Engineer: The target is a bacterial SAM-dependent methyltransferase, possibly a single domain of it. The site is a largely hydrophobic group of beta strands and their neighboring loops, and the binder is a 64-residue miniprotein.

Target sequence: KLKLKFPDAKTVHTDIMKYDPKEKFDYIFISSGSVSLFTDIDICKQILIRIKNWLLKTGKFVFAVDTIKNRCIDDNDYNIAVSVKTKENFEILLKSKNYYEEQTQTQFSPSIYEMYNNTELLQSEFMDFQTHLYKYGEMEQYLKEVGFTQVKTFSSFEKEIAVNDKCDMFLFECGFL

Starting binder: MDKEDLEMLKKILEILENGEDESIDIQELFQILRKYGILEDEEIVFASRKDLIKFLKKVIEKYS

Predicted starting complex, target first:
């Protein structure tokens, strides 16, 4: 779930589907690819509609999504994706088993978190992580469907114009006339 | 804060104060804020022009 943050030093921890501010904004920005976590496209569109309605007529919405280039090779078994040590010298392992569903463009990454003190397992947790990977033009269509009339699509933070989905990300700057 | 990044924040503040809507690079602003831990990943930010101006003045003062 996304954290809501305001520049006057308040962070609002609430479900974006329940957030109901009384004002509109000049800028709305999502600093990560968190939109890709909404793998139900109808829910994603509902979120986009809410954001559109929170913008002033001159406002801009800026966000990024993951592309189909981020597709992982399907795994047969769980593999260690991350191995780090804490300040207390505990070992943290993140194991994942990636697989991709082409019909829904969904990258599944069921994951097992394990924390060890030497050889002793202290914690274990399963996470069913998934992201929607975007094709070129796909999110632009959704943005226009929900009511954004001006959409710029870039292939990087250096703002090169996106011309295909051979990039790691799409960056959007959206607004109205 | 790197000199170039601080100079970019000052440019953005000037643009905001002069009321030039078209010239603000929101994405570059937020990349700088993320680089220095001022804006965390997984956050959605809502901003008015006035609040952003006030915020940037505080950041520039702190890192000057």
């Amino acid at each position: 779930k996304l954290k809501l943050k305001f520049p006057d030093a308040k962070t609002v921890h609430t479900d974006i589907m329940k957030y109901d501010p009384k004002e509109k904004f000049d800028y709305i920005f999502i600093s990560s690819g968190s939109v890709s976590l909404f793998t139900d496209i109808d829910i994603c569109k509902q979120i986009l509609i809410r954001i559109k309605n929170w913008l002033l007529k001159t406002g801009k919405f800026v966000f990024a999504v993951d592309t189909i280039k981020n597709r992982c090779i399907d795994d047969n078994d769980y593999n260690i994706a991350v191995s780090v040590k804490t300040k207390e010298n505990f070992e943290i392992l993140l194991k994942s088993k990636n697989y991709y569903e082409e019909q829904t463009q969904t990258q599944f990454s069921p994951s097992i978190y394990e924390m060890y003190n030497n050889t002793e397992l202290l914690q274990s947790e399963f996470m069913d992580f998934q992201t929607h990977l975007y094709k070129y033009g796909e999110m632009e269509q959704y943005l226009k469907e929900v009511g954004f009339t001006q959409v710029k699509t870039f292939s990087s933070f250096e703002k090169e114009i996106a011309v295909n989905d051979k990039c790691d990300m799409f960056l959007f700057e959206c607004g109205f006339l | 804060m790197d000199k170039e990044d601080l100079e970019m924040l000052k440019k953005i503040l000037e643009i905001l104060e002069n009321g030039e809507d078209e010239s603000i690079d929101i994405q570059e602003l937020f990349q700088i804020l993320r680089k220095y831990g001022i804006l965390e990943d997984e956050e959605i930010v809502f901003a008015s022009r006035k609040d952003l101006i006030k915020f940037l003045k505080k950041v520039i003062e702190k890192y000057s």

How do they fit together?

Analyst: Every structure and binding effect here is computed, not measured. The binder's strand, Glu43 to Ala47, makes backbone hydrogen bonds with the target around Lys3 and Lys5 on one side and from Asp26 to Ser31 on the other. The binder's second helix lies across target Tyr27, Phe29, Val62 and Phe157.

Engineer: The first candidate is Q27R, in that helix. What happens?

Analyst: Computed binding is about the same. Binder Gln27 rests against target Phe157 and Leu171. Arginine keeps Leu171, trades Phe157 for Phe154 and forms a salt bridge with target Glu173, to no evident benefit. The starting design remains the running best.

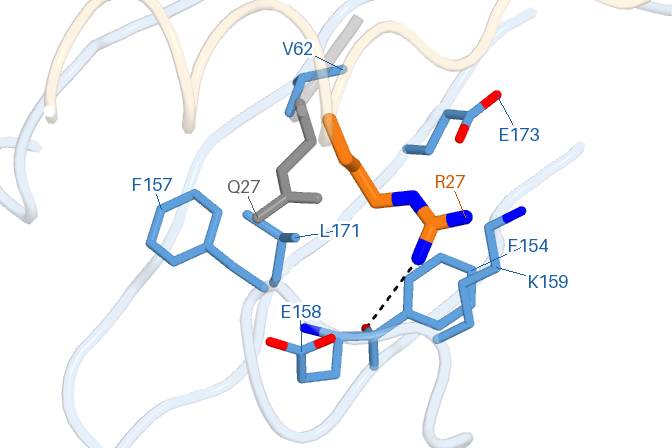
Q27R near target Phe154, Phe157, Leu171 and Glu173, with the old side chain gray, the new one orange and target residues blue. Each close-up shows one of several predicted models, with close polar atoms joined by dashes; the text follows the consensus of the predictions, so the two can differ.

Engineer: What about F30Y+V45I, in the second helix and the strand?

Analyst: The modelled interaction gets stronger, and both swaps enter the running best. Binder Phe30 touches target Phe29. Tyrosine also reaches target Val62, Phe63, Phe157 and Leu171, and hydrogen-bonds to the backbone of Ile30 and Ser32. Binder Ile45 keeps valine's backbone pairing with target Phe29 and adds packing against it and Lys5. This candidate alone cannot tell us which swap matters.

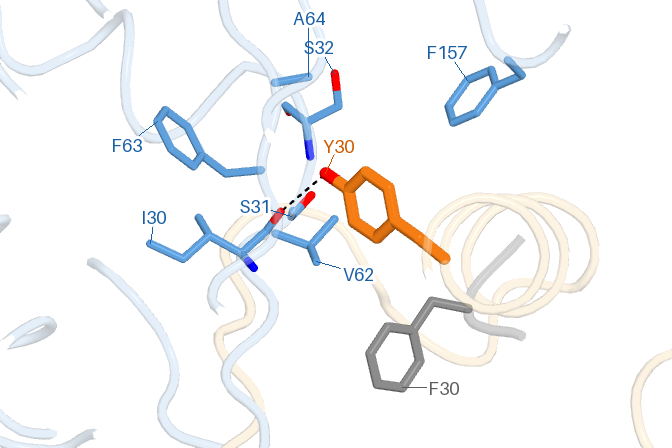
F30Y beside target Ile30, Ser32, Val62, Phe63 and Phe157.

Engineer: And Y30V, putting a small side chain there?

Analyst: Predicted binding hardly changes. Valine touches target Phe29 and Ser31, giving up tyrosine's hydrogen bonds and longer reach. Meanwhile, binder Gln27 picks up target Val62, and binder Arg34 bonds to the backbone of target Ser31. Those may compensate, or tyrosine's contacts may be worth less than they appear. The running best keeps Tyr30.

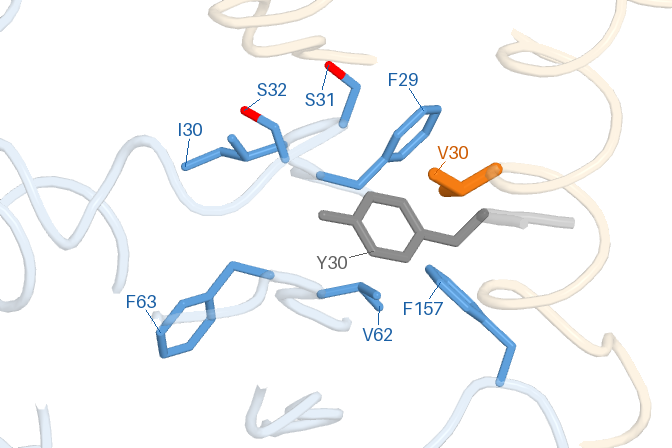
Y30V with target Phe29, Ser31, Ser32 and Val62.

Engineer: How does the larger ring of Y30W fare?

Analyst: Computed binding goes down, so tyrosine stays. Tryptophan meets target Phe29, Ser31 and Phe157 but loses Val62, Phe63, Leu171 and the hydrogen bonds. Since valine also loses those without penalty, the likelier problem is accommodating the bulk. Binder Asp21 also loses its hydrogen bond to target Tyr27.

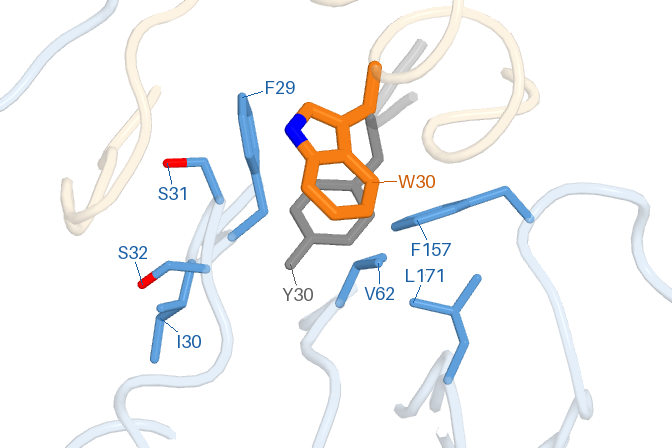
Y30W among target Phe29, Ser31, Val62 and Phe157.

Engineer: What does L52M do in the third helix?

Analyst: It is predicted to boost binding and joins the running best. Leucine touches target Tyr27, while methionine spans both Tyr27 and Phe29. Binder Leu33 also comes against target Phe29. A longer, flexible hydrophobic chain plausibly fits these aromatic rings better.

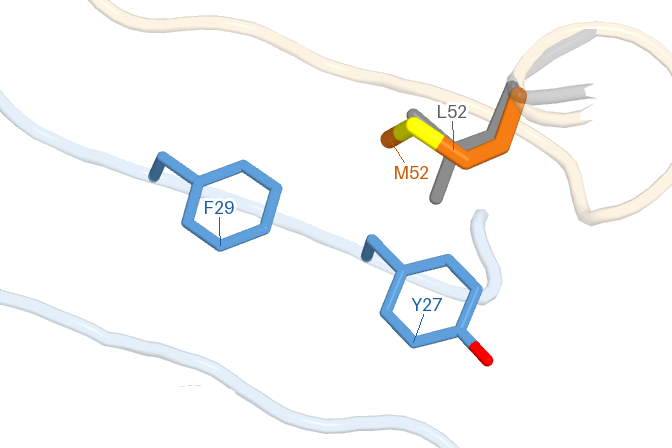
L52M beside target Tyr27 and Phe29.

Engineer: Next is E40D, in the loop before the strand.

Analyst: Predicted binding is weaker, and Glu40 stays. Glutamate only grazes target Ser31, whereas aspartate hydrogen-bonds to it through its own backbone. However, the binder shifts, separating its Leu16 from target Tyr27 and its Leu29 from target Phe29. Those losses may outweigh the new contacts.

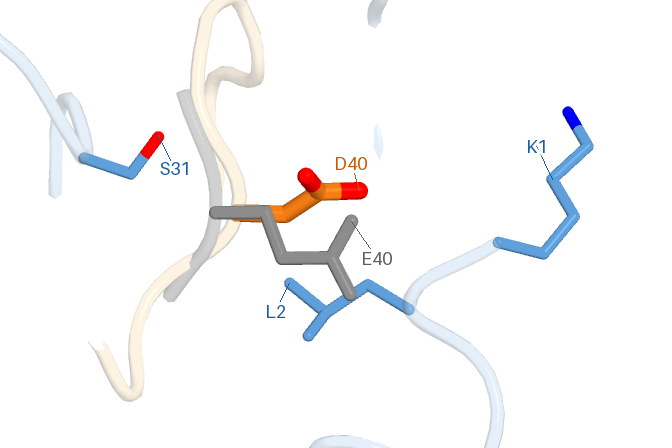
E40D near target Lys1, Leu2 and Ser31.

Engineer: And Y30L+R34H, both in the second helix?

Analyst: Computed binding drops sharply, so neither is kept. Leucine retains target Phe29 and Val62 but none of tyrosine's other contacts. Binder Arg34 lies against target Ser32 and Phe157, while histidine scarcely reaches Ser32. Both positions thus let go of target Phe157, which may be costly, but the blame cannot be divided between them.

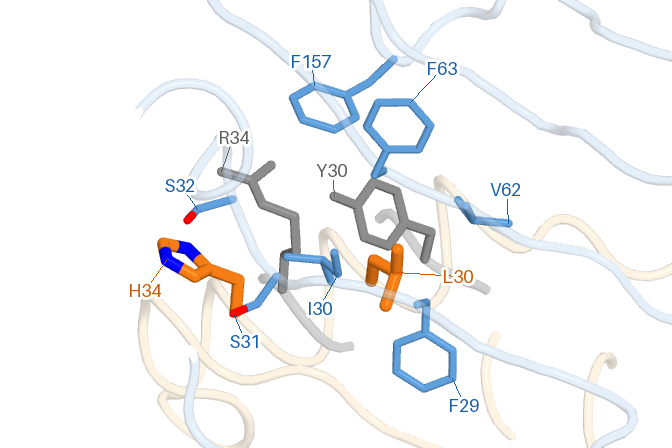
Y30L+R34H with target Phe29, Ser32, Val62 and Phe157.

Engineer: Moving to the strand, what comes of I44W?

Analyst: The modelled interaction gets much weaker. Binder Ile44 nestles among target Leu4, Ile28 and Ile30 while its backbone pairs with Lys3 and Lys5. Tryptophan keeps target Ile30, reaches Leu2, Phe38 and Ile47, and hydrogen-bonds to Ser34, but the pairing disappears and the binder moves. The ring seems too large to fit with the strand in place. Ile44 stays.

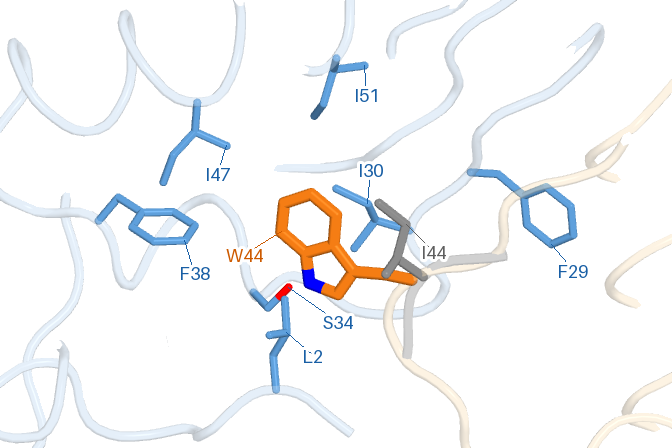
I44W among target Leu2, Ile30, Ser34, Phe38 and Ile47.

Engineer: What about D25E, just before the second helix?

Analyst: Predicted binding is essentially level. Aspartate forms a salt bridge with target Lys159, and the longer glutamate forms one with Lys152 instead. One charge pair apparently substitutes for the other, and the running best keeps Asp25.

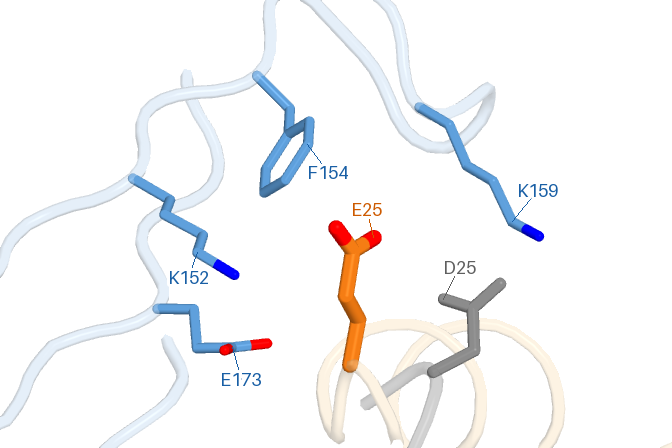
D25E near target Lys152 and Lys159.

Engineer: How does I45D+F46L do, in the strand?

Analyst: It is predicted to diminish binding greatly, and is dropped. Binder Ile45 sits against target Lys5 and Phe29, and binder Phe46 among target Leu4, Phe6, Tyr19, Phe25, Ile28 and Trp54. After the swaps, the binder cannot be placed reliably, so there are no new contacts to read. Aspartate is a suspect, being charged and a poor strand former, but its effect is not isolated.

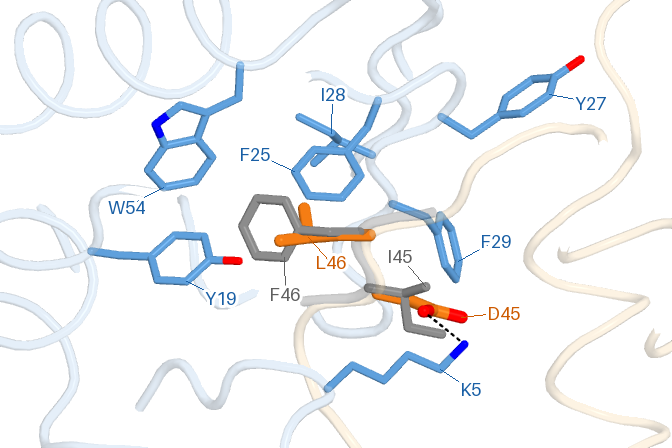
I45D+F46L with target Lys5, Phe25, Ile28, Phe29 and Trp54.

Engineer: And I26D, early in the second helix?

Analyst: Predicted binding is far weaker, so Ile26 stays. Isoleucine contacts target Tyr27, Phe29, Val62 and Glu173, while the aspartate version has no trustworthy docked arrangement. A carboxylate there would probably be stripped of water by the hydrophobic patch and repelled by target Glu173.

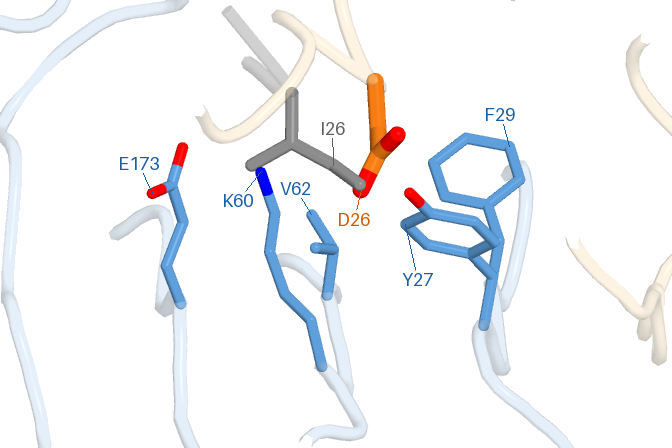
I26D beside target Tyr27, Phe29, Val62 and Glu173.

Engineer: What happens with A47N, at the strand's end?

Analyst: Computed binding goes down a long way. Binder Ala47 tucks against target Pro7 and pairs with the backbone of Asp26 and Tyr27. With asparagine, the binder's position becomes uncertain. There may be too little room for a larger polar group, and alanine is retained.

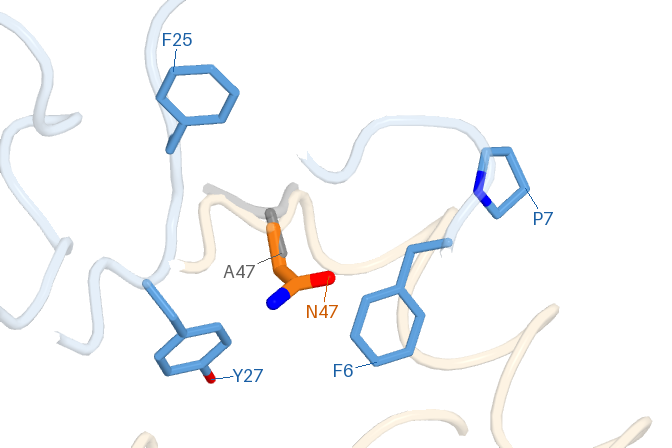
A47N near target Phe6, Pro7, Phe25 and Tyr27.

Engineer: And A47R at the same position?

Analyst: The modelled interaction again gets far weaker, leaving Ala47 in place. No dependable complex emerges to compare with alanine's fit against target Pro7. Two quite different larger side chains faring alike suggests a size limit, though both are also polar.

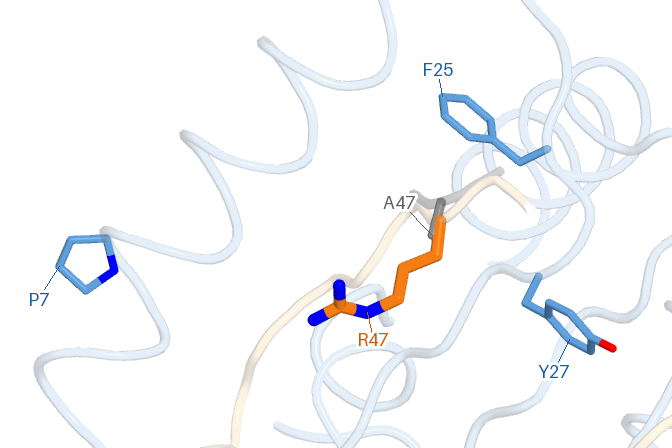
A47R near target Pro7, Phe25 and Tyr27.

Engineer: I45V restores the starting residue in the strand. What is the result?

Analyst: Predicted binding is weaker, so Ile45 stays. Valine keeps the backbone pairing with target Phe29 and still touches that residue, but meets Pro7 in place of Lys5. Binder Leu29 and Leu33 lose target Phe29, and binder Ile38 loses its hydrogen bond to target Lys5. This isolates a benefit from isoleucine, whose extra carbon may help seat the surrounding residues.

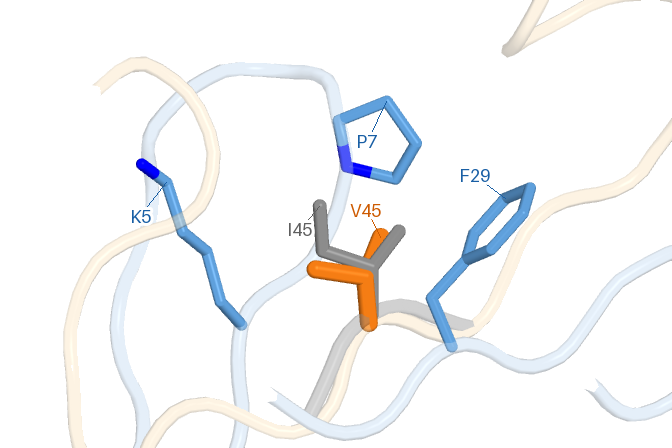
I45V with target Lys5, Pro7 and Phe29.

Engineer: What about its neighbor, with F46A?

Analyst: Computed binding goes up, and this becomes the running best. Alanine keeps the backbone pairing with target Lys5 and contact with Phe25, giving up Leu4, Phe6, Tyr19, Ile28 and Trp54. Elsewhere, binder Ile24 gains target Tyr27 and binder Met52 loses target Phe29. The contacts do not explain the gain, though the phenyl ring may have been crowded.

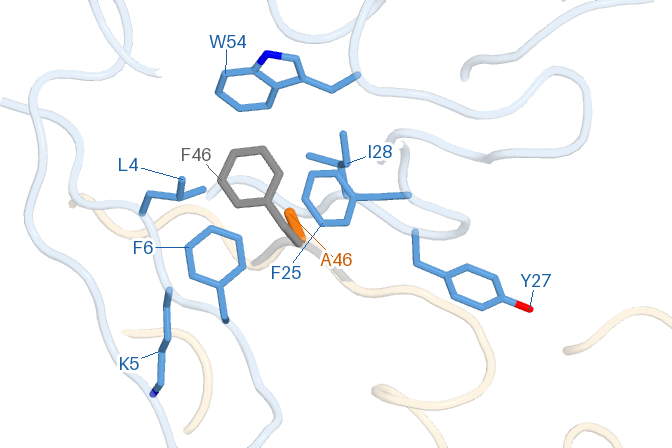
F46A among target Leu4, Lys5, Phe6, Phe25, Ile28 and Trp54.

Engineer: And R34Q, in the second helix?

Analyst: The modelled interaction gets stronger, and the swap is carried forward. Arginine hydrogen-bonds to target Ser32 and leans on Phe157. Glutamine loses Phe157 but still bonds to Ser32, now reaching its backbone too, and touches Ser31. Binder Tyr30 gains a hydrogen bond to the backbone of target Ala64. The shorter, neutral amide seems well matched to the target's serine loop.

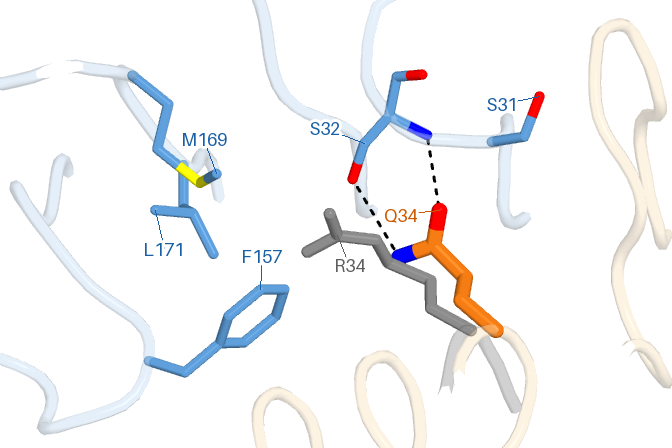
R34Q beside target Ser31, Ser32 and Phe157.

Engineer: Which design is best overall?

Analyst: The one carrying F30Y+R34Q+V45I+F46A+L52M, whose predicted binding is far stronger than the starting design's, with a confidently modelled interface.

Final binder: MDKEDLEMLKKILEILENGEDESIDIQELYQILQKYGILEDEEIIAASRKDMIKFLKKVIEKYS

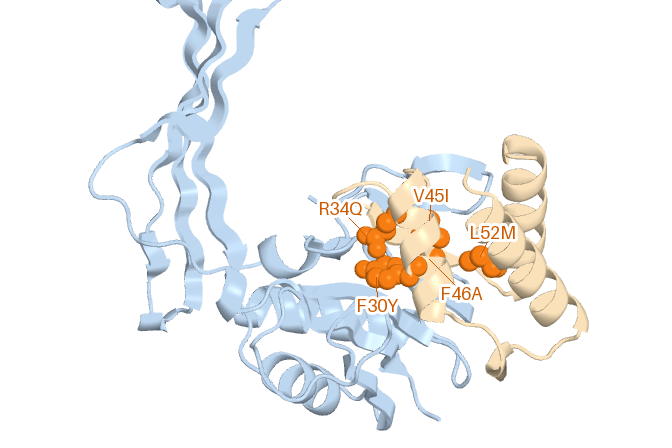
The whole final complex, with the target pale blue, the binder pale orange and side chains that differ from the start as orange spheres.

Engineer: What does this target want from a binder?

Analyst: The predictions favor a strand paired with the target's backbone on both sides, carrying modest hydrophobic side chains. On the binder, that means isoleucine at 44, isoleucine over valine at 45, and alanine at 46 and 47. They also favor hydrophobic cover for target Tyr27 and Phe29, with binder Ile26 touching both and Met52 on Tyr27, and a glutamine at binder position 34 to hydrogen-bond with target Ser32.

There is latitude elsewhere on the binder: aspartate or glutamate at 25, glutamine or arginine at 27, and tyrosine or valine at 30 come out alike where compared. The things to avoid are tryptophan at 30 or 44, aspartate at 26 or 40, larger polar residues at 47, and the combinations Y30L+R34H and I45D+F46L. Preserving the strand's fit appears to matter more than giving each side chain as many contacts as possible.